The surface this binder covers is a stretch of beta strands and their connecting loops, with a helix near the start of the chain alongside. It belongs to 5-hydroxyisourate hydrolase from Galeoidea. The binder, a 66-residue miniprotein, lays two helices and a trailing loop across it.

Target sequence: MSAQRLLHIQDHLKIKKNNFPDHKMSQSPLTTHILNTAQGIPAAHVTVSVVRLEDKAWREIARGVTNSDGRCPGLLTSETFVPGIYKMKFAVDEYWQSLNLASFYPYIEVVFNISDASQKYHIALLLSPFSYSTYRGS

Starting binder: NSEEERMRRIQADALRIVLDTAREFARRGIPVSEDAKERALRLIVDLLEDDGVEPAHRATGREIDQ

Here is the predicted structure of the unmutated complex.
Amino acid sequence: MSAQRLLHIQDHLKIKKNNFPDHKMSQSPLTTHILNTAQGIPAAHVTVSVVRLEDKAWREIARGVTNSDGRCPGLLTSETFVPGIYKMKFAVDEYWQSLNLASFYPYIEVVFNISDASQKYHIALLLSPFSYSTYRGS
Amino acid sequence: NSEEERMRRIQADALRIVLDTAREFARRGIPVSEDAKERALRLIVDLLEDDGVEPAHRATGREIDQ
């Protein structure tokens, strides 16, 4: 892949940003975005759950399904988001089955610690049937 | 400058992910077209740019071939 093609691709991405944004996405302190890297599309209809460690047990505090952009707008509110240890769970097996592909992962969990709940946190998931990469964004 | 380094690392990460994915599909007898690779690269770069990703804060899970 040449640098010339990378620059061309970046120009096309600017055109996509002219679509209407989801107004509620900016209010959630914890967000996610899932891409299907095998097919080059957003991963729509992935079930996402958020659990928090309370005492010695995990408690589910939010659940959503990704939209056509691979996002879950309004997943949490600031009222429910406190410092602590969290897991974000992605039901990727269901997703790949709907595409007639087998997944190595029945689910993926990303575990992280929130020390400052007044900030916004973003978990990006780049997903294939046999590997994934996750990034922290803002 | 650090912003240029961030962008270069994002582009390198995106390319590596696309090529690794295509290689794993090829090992399973499922070809990935050049168009699909270019689509995936564009979407990954867009996600990593727009979502404020810091390349130093990544983690990966891979099926490891022995």

Every structure and outcome here is a computer prediction, and none has been measured. Each mutant is built on the reference, the best design so far, and compared with it. Changes are always in the binder, and target residues are marked as such.

We begin with p.Asp51Arg + p.Gly52Tyr + p.Val53Leu. Asp51, ending the second helix, hydrogen-bonds to target His33 and His122 and forms a salt bridge with target Arg71. In the loop, Gly52 grazes the target's last residues and Val53 rests on target Tyr135. Predicted affinity is retained. The binder shifts, Arg51 hydrogen-bonds to target Thr31, and Leu53 loses contact. New interactions may offset the missing salt bridge.

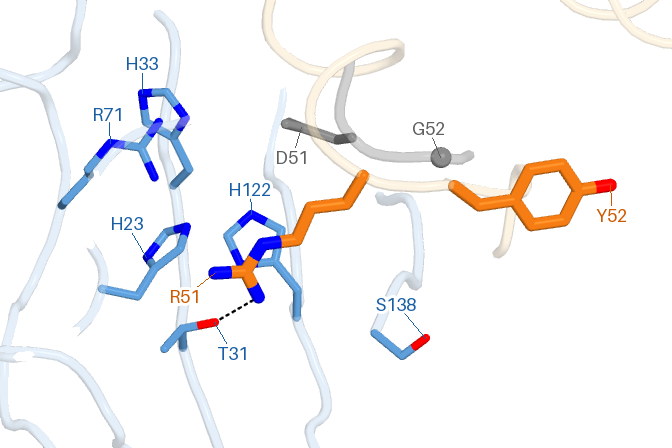
p.Asp51Arg + p.Gly52Tyr near target Thr31, His33, Arg71 and His122, with old side chains gray, new ones orange and target residues blue. Only one of the repeated predictions is pictured each time, with dashes for its possible hydrogen bonds; the description keeps to bonds found in a majority of the models.

In p.Leu47Phe + p.Arg58Asp, the second helix's Leu47 starts against target His33, Leu35, Ala124 and Leu126, and the loop's Arg58 against target Tyr135. The short version: likely no change in predicted binding. Asp58 lets go, while Phe47 keeps all four partners and adds target Ile34 as the binder moves. This mostly nonpolar patch seems to have room for a ring.

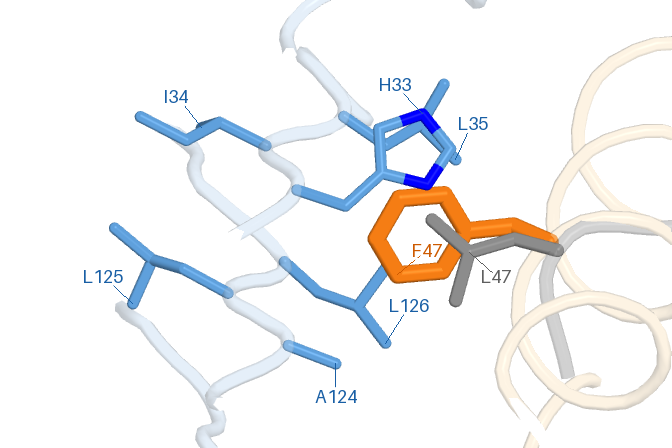
p.Leu47Phe among target His33, Ile34, Leu35, Ala124 and Leu126.

Next is p.Arg39Ser + p.Leu43Trp, both in the second helix. Arg39 hydrogen-bonds to the backbone of target Gln39, and Leu43 lies on target Gly40 and Ile41. The pair is predicted to reduce affinity, and the binder cannot be placed reliably. Serine may be too short for that bond, or tryptophan too bulky.

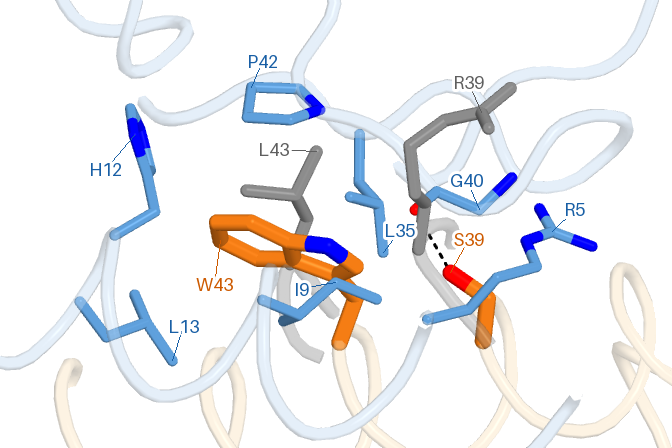
p.Arg39Ser + p.Leu43Trp near target Leu13, Leu35, Gly40 and Pro42.

With p.Ala40Tyr + p.Glu54Leu, we replace a helix alanine that brushes target Thr37 and Gly40, and a loop glutamate that pairs backbones with target Arg136. Modelled affinity is diminished, and the binding position is uncertain. A tyrosine could crowd the target loop, though either change might be responsible.

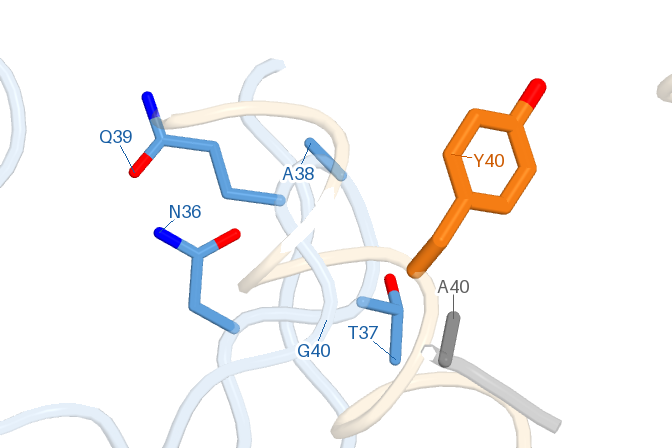
p.Ala40Tyr beside target Thr37, Ala38, Gln39 and Gly40.

The mutant p.Asp51Asn + p.Gly61Met alters the salt bridge partner of target Arg71 and a loop glycine whose backbone bonds to target Tyr105 and Tyr132. In short, expect worse binding, with no dependable model of the complex. Asparagine lacks the charge, but arginine was tolerated here, so the loss of glycine's flexibility is also a suspect.

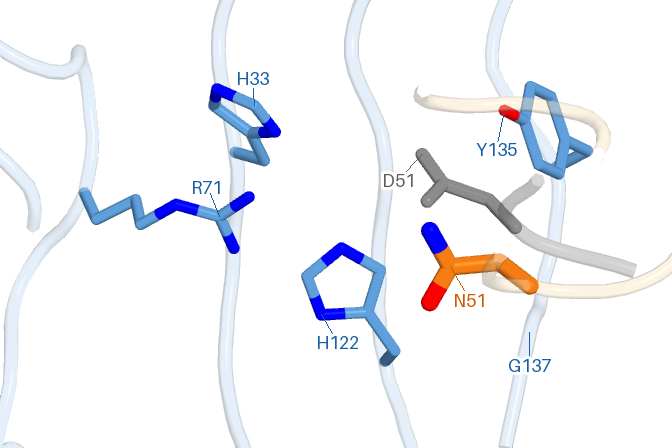
p.Asp51Asn near target His33, Arg71 and His122.

Both sites in p.Asp13Val + p.Arg58Leu face target Tyr135: Asp13 hydrogen-bonds to it from the first helix, and Arg58 leans on it. This mutant is predicted to preserve affinity. Leu58 keeps the contact while Val13 only skims the ring, suggesting that the aspartate's bond is dispensable or is made up for elsewhere.

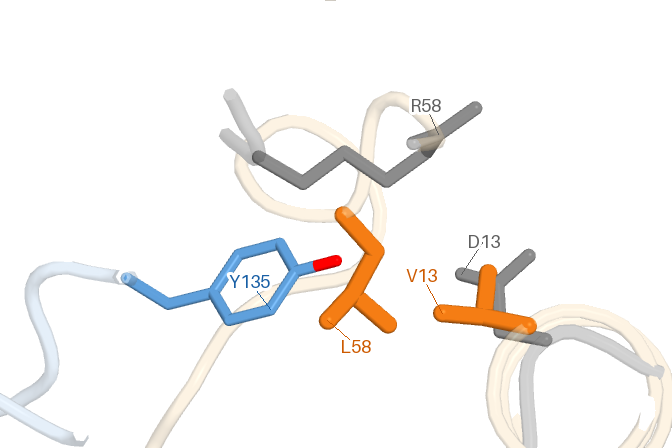
p.Asp13Val + p.Arg58Leu around target Tyr135.

Now take p.Leu48Asp + p.Glu63Gln. Leu48, in the second helix, sits against target Tyr135, and the loop's Glu63 against target Phe104 and Phe130. Computed affinity falls, and no trustworthy placement emerges. Burying a charge beside an aromatic ring is costly, which makes Asp48 the more plausible cause.

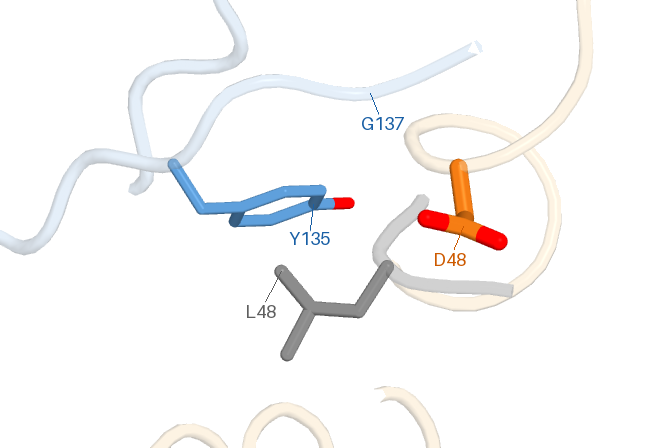
p.Leu48Asp near target Tyr135 and Gly137.

In p.Leu15Ile + p.Glu49Asp + p.Glu63Asp, the two helix residues have no lasting target partner, while Glu63 meets the same two phenylalanines. The forecast is essentially unchanged binding. Ile15 reaches target Leu6 and Leu7, and neither aspartate holds a contact, so Glu63's interactions look expendable.

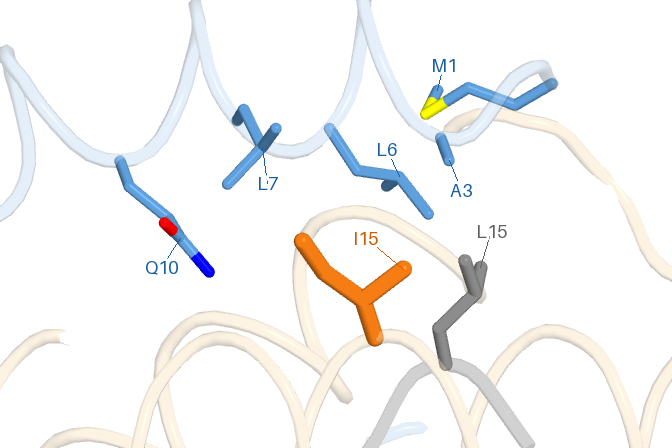
p.Leu15Ile facing target Ala3, Leu6, Leu7 and Gln10.

The changes p.Arg28Leu + p.Arg42Tyr + p.Leu47Ile span both helices. Arg28 lies along target Phe130, Arg42 grazes target Leu13, and Leu47 occupies the patch around target Leu35. Affinity is predicted to drop, and the binder's position is in doubt. Isoleucine branches close to the backbone and may fit worse than leucine or phenylalanine, but the three effects cannot be separated.

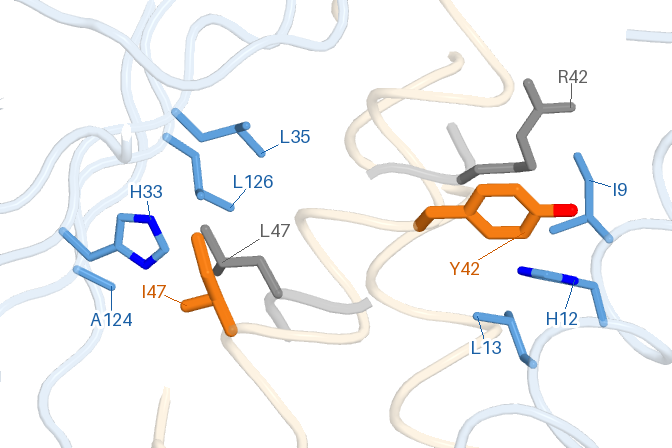
p.Arg42Tyr + p.Leu47Ile with target Leu13, His33, Leu35, Ala124 and Leu126.

For p.Gln11Ile + p.Glu38Asp + p.Asp46Glu, all in helices, Gln11 and Asp46 lightly touch target Gln10 and Leu13 respectively. Glu38 contacts target Met1 and forms a salt bridge with target Arg5. Modelled affinity holds steady. The binder repositions, Ile11 settles against target Gln10, and the shorter Asp38 keeps the salt bridge, so the exchange seems roughly even.

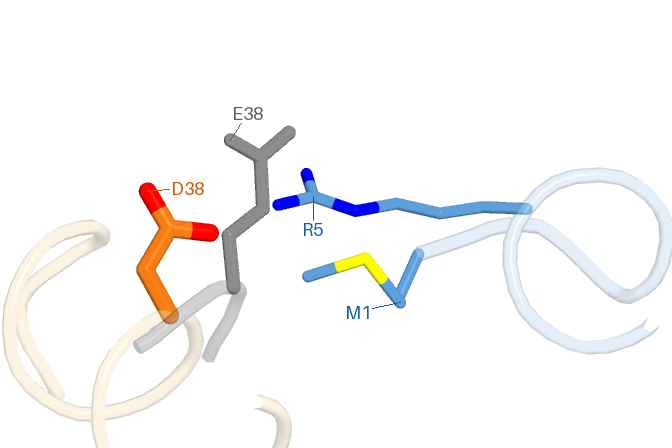
p.Glu38Asp beside target Met1 and Arg5.

Then comes p.Asp13Glu + p.Gly52Asn. Asp13 hydrogen-bonds to target Tyr135, and Gly52 skims target Arg136, Gly137 and Ser138. The upshot is much better predicted binding, and this becomes the reference. Glu13 keeps the bond and also rests against the tyrosine, while Asn52 still makes only glancing contact. Along the first helix, Thr21 gains a hydrogen bond to target Thr37, and Glu24 gains bonds to target Ser128 and Ser131. Glutamate's extra carbon may seat that helix better, though neither change is tested alone.

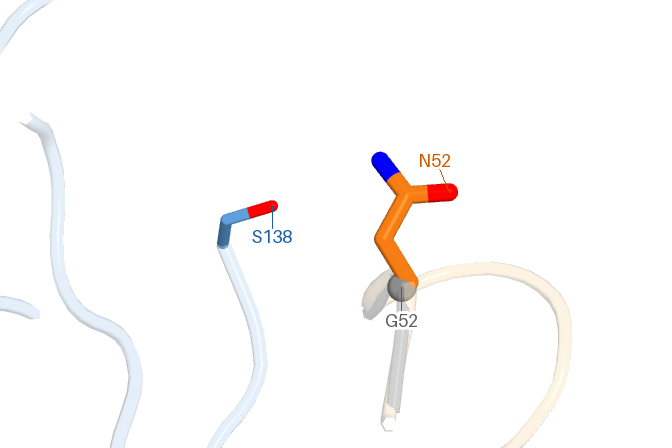
p.Gly52Asn next to target Ser138.

In p.Glu24Lys + p.Arg28Gln, both first-helix residues start against target Phe130, and Glu24 also bonds to the two target serines. The pair is predicted to reduce affinity sharply. Gln28 stays on the ring, but Lys24 merely touches target Ser131, and Thr21 loses its hydrogen bond. Lysine's side chain cannot accept hydrogen bonds as a carboxylate does, which probably contributes.

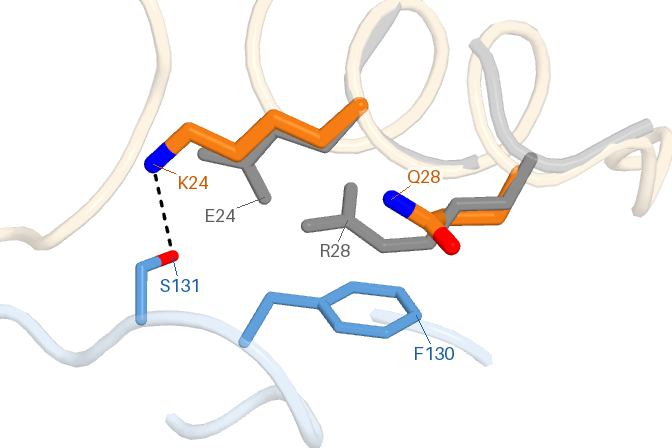
p.Glu24Lys + p.Arg28Gln by target Phe130 and Ser131.

The mutant p.Asp51Glu + p.Val53Ile + p.Glu54Asp reworks the end of the second helix and the loop beyond. Asp51 engages target His33, Arg71 and His122, Val53 touches target Tyr135, and Glu54 pairs backbones with target Arg136. Predicted affinity improves, and all three changes carry forward. The binder moves, Glu51 keeps the salt bridge without the histidine hydrogen bonds, and Asp54 disengages. Ile53 spreads across target Tyr135, Arg136 and Gly137. That broader contact may help, as may glutamate's longer reach.

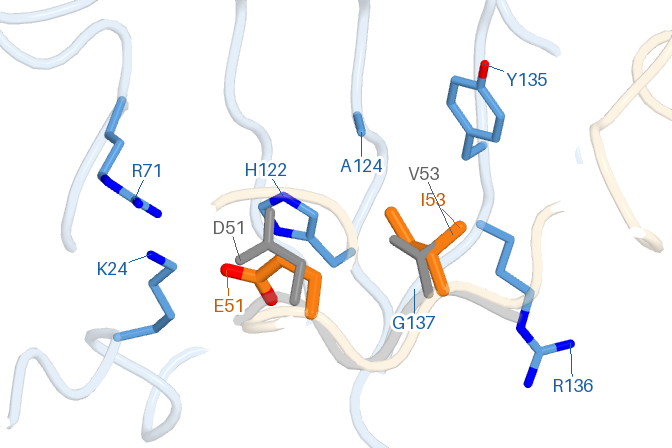
p.Asp51Glu + p.Val53Ile with target Arg71, His122, Tyr135, Arg136 and Gly137.

With p.Gln11Tyr + p.Glu51Asp, Gln11 starts without a stable partner, and Glu51 meets target Arg71, His122 and Ser138. Binding is expected to be worse. Yet the binder, in a shifted position, gains contacts: Tyr11 touches target Leu6 and Gln10, and Asp51 hydrogen-bonds to target His122. The contacts do not explain the decline.

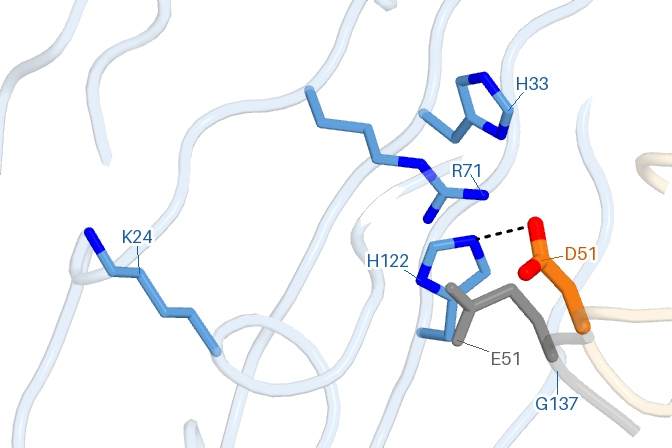
p.Glu51Asp near target His33, Arg71 and His122.

The same Glu51, with the same partners, is replaced in p.Gln11Asp + p.Glu51Asp + p.Ala59Gln, along with two residues that hold no regular contact. This combination is predicted to lower affinity. Asp11 stays free, Gln59 pairs backbones with target Thr134, and Asp51 regains both histidine bonds. Two declines sharing Asp51, each with a displaced binder, suggest that glutamate's length suits this arrangement, although position 11 also changes both times.

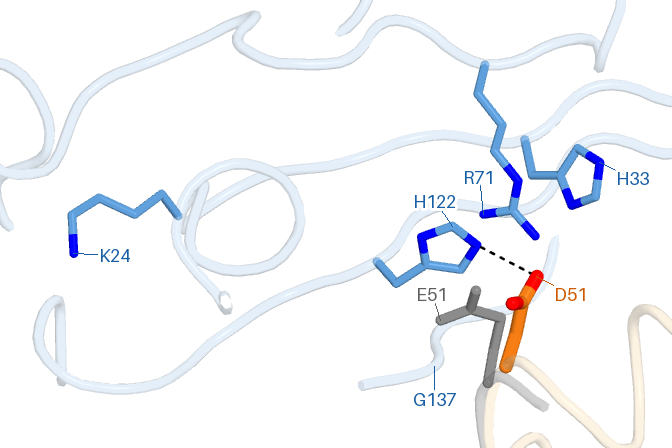
p.Glu51Asp with target Lys24, His33, Arg71, His122 and Gly137.

In p.Phe25Leu + p.Leu48Phe, the first helix's Phe25 sits against target Ala38, Pro129 and Phe130, and Leu48 against target Tyr135. Computed affinity rises, making this the reference. Leu25 keeps all three partners, and Phe48 spans target Leu126 and Tyr135. The larger ring plausibly fills space that leucine left open, though Leu25 may share the credit.

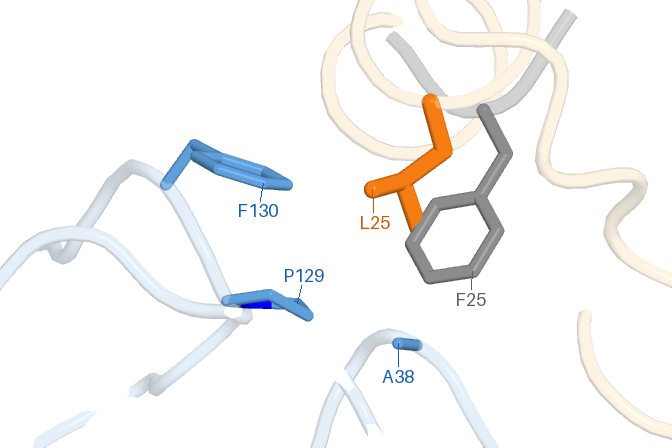
p.Phe25Leu against target Ala38, Pro129 and Phe130.

All three sites in p.Ile17Leu + p.Thr21His + p.Ala40Gln touch target Thr37, with Thr21 hydrogen-bonding to it. Ile17 also reaches target Leu126 and Tyr135, and Thr21 reaches target Ala38. The prediction is much worse binding. His21 and Gln40 stay on the threonine, but His21 loses the alanine and Leu17 keeps only the tyrosine. Bulkier side chains around this loop may disturb a close fit.

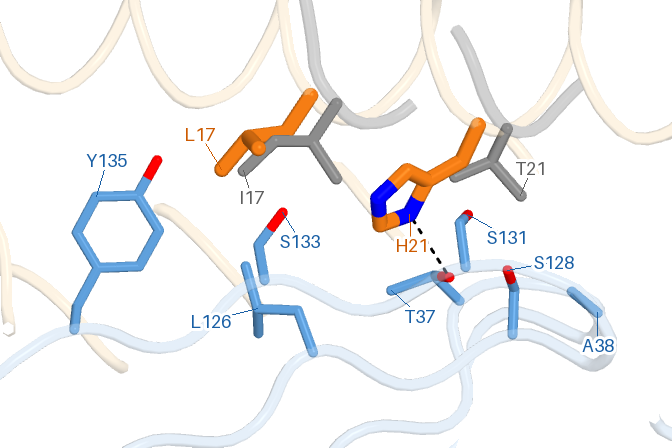
p.Ile17Leu + p.Thr21His near target Thr37, Ala38, Leu126 and Tyr135.

For p.Gln11Met + p.Glu34Lys, Gln11 brushes target Gln10 and Lys14, while Glu34, in the second helix, bonds to the backbone of target Met1. The pair is predicted to leave affinity about the same, and it is not kept. Neither new residue holds a contact, suggesting that this edge contributes little.

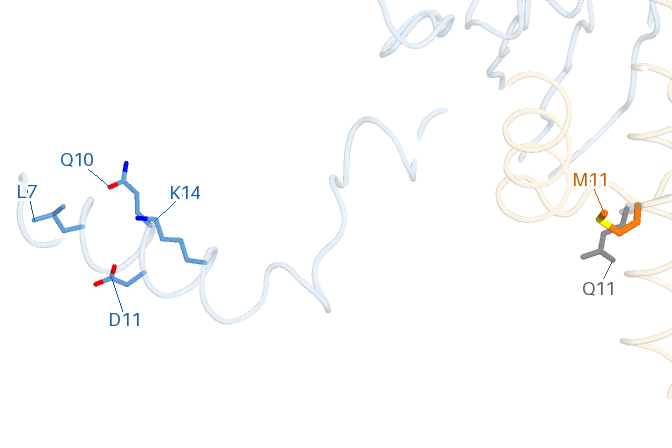
p.Gln11Met opposite target Leu7, Gln10, Asp11 and Lys14.

In p.Glu38Trp + p.Phe48Ile + p.Ile53Tyr, Glu38 starts against target Ile9, Phe48 against target Leu126 and Tyr135, and Ile53 against target Tyr135 and Gly137. Modelled affinity falls steeply. Trp38 adds target His12 and Tyr53 extends to target His122 and Ala124, but Ile48 loses contact and Thr21 leaves target Thr37. The added bulk apparently cannot replace that close packing, and may itself disrupt it.

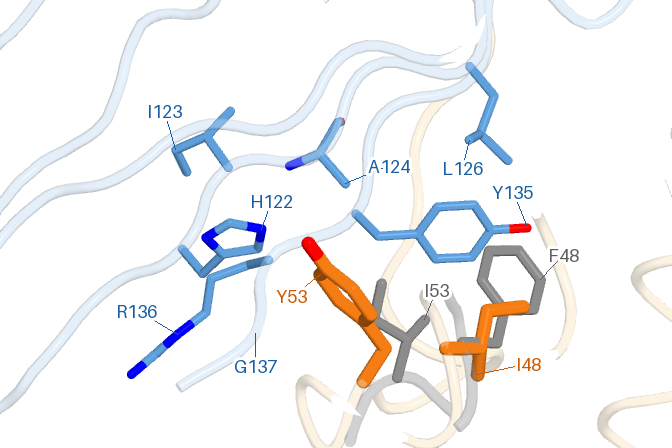
p.Phe48Ile + p.Ile53Tyr among target His122, Ala124, Leu126 and Tyr135.

The best design overall carries p.Asp13Glu + p.Phe25Leu + p.Leu48Phe + p.Asp51Glu + p.Gly52Asn + p.Val53Ile + p.Glu54Asp. It is predicted to bind far better than the starting binder, and its interface is modelled with confidence.

Its sequence: NSEEERMRRIQAEALRIVLDTARELARRGIPVSEDAKERALRLIVDLFEDENIDPAHRATGREIDQ

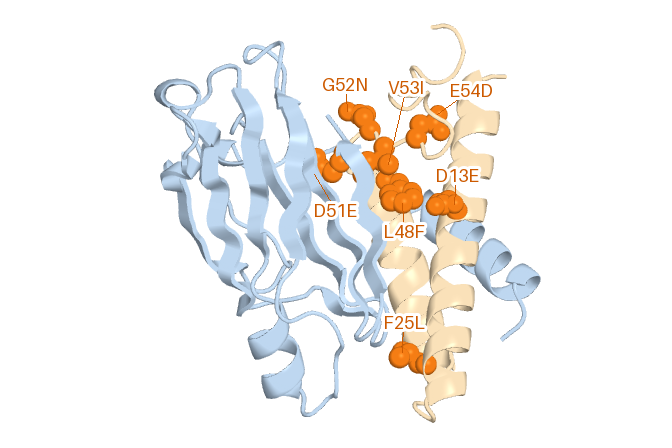
The whole final complex, with the target pale blue, the binder pale orange and the side chains that differ from the start as orange spheres.

What does this target want? Because changes always come in groups, single-position preferences are inferences. The predictions favor a nonpolar center on the target's strands: binder Ile17, Ile44 and Phe48 over target Leu126, Phe48 and Ile53 against target Tyr135, and leucine or phenylalanine at binder position 47 by target Leu35. Binder Leu25 and Arg28 cover target Phe130, while compact Thr21 and Ala40 fit around target Thr37.

Around that center, the predictions favor binder glutamates at position 13 for target Tyr135, at 24 for target Ser131, and at 51 for target Arg71, with Asn52 bonding to the backbone of target Ser138. Binder positions 34, 58 and 63 appear forgiving. The changes to avoid are those found in mutants predicted to bind worse: lysine at 24, aspartate or isoleucine at 48, isoleucine at 47, and bulky side chains at 21, 40, 43 or 53.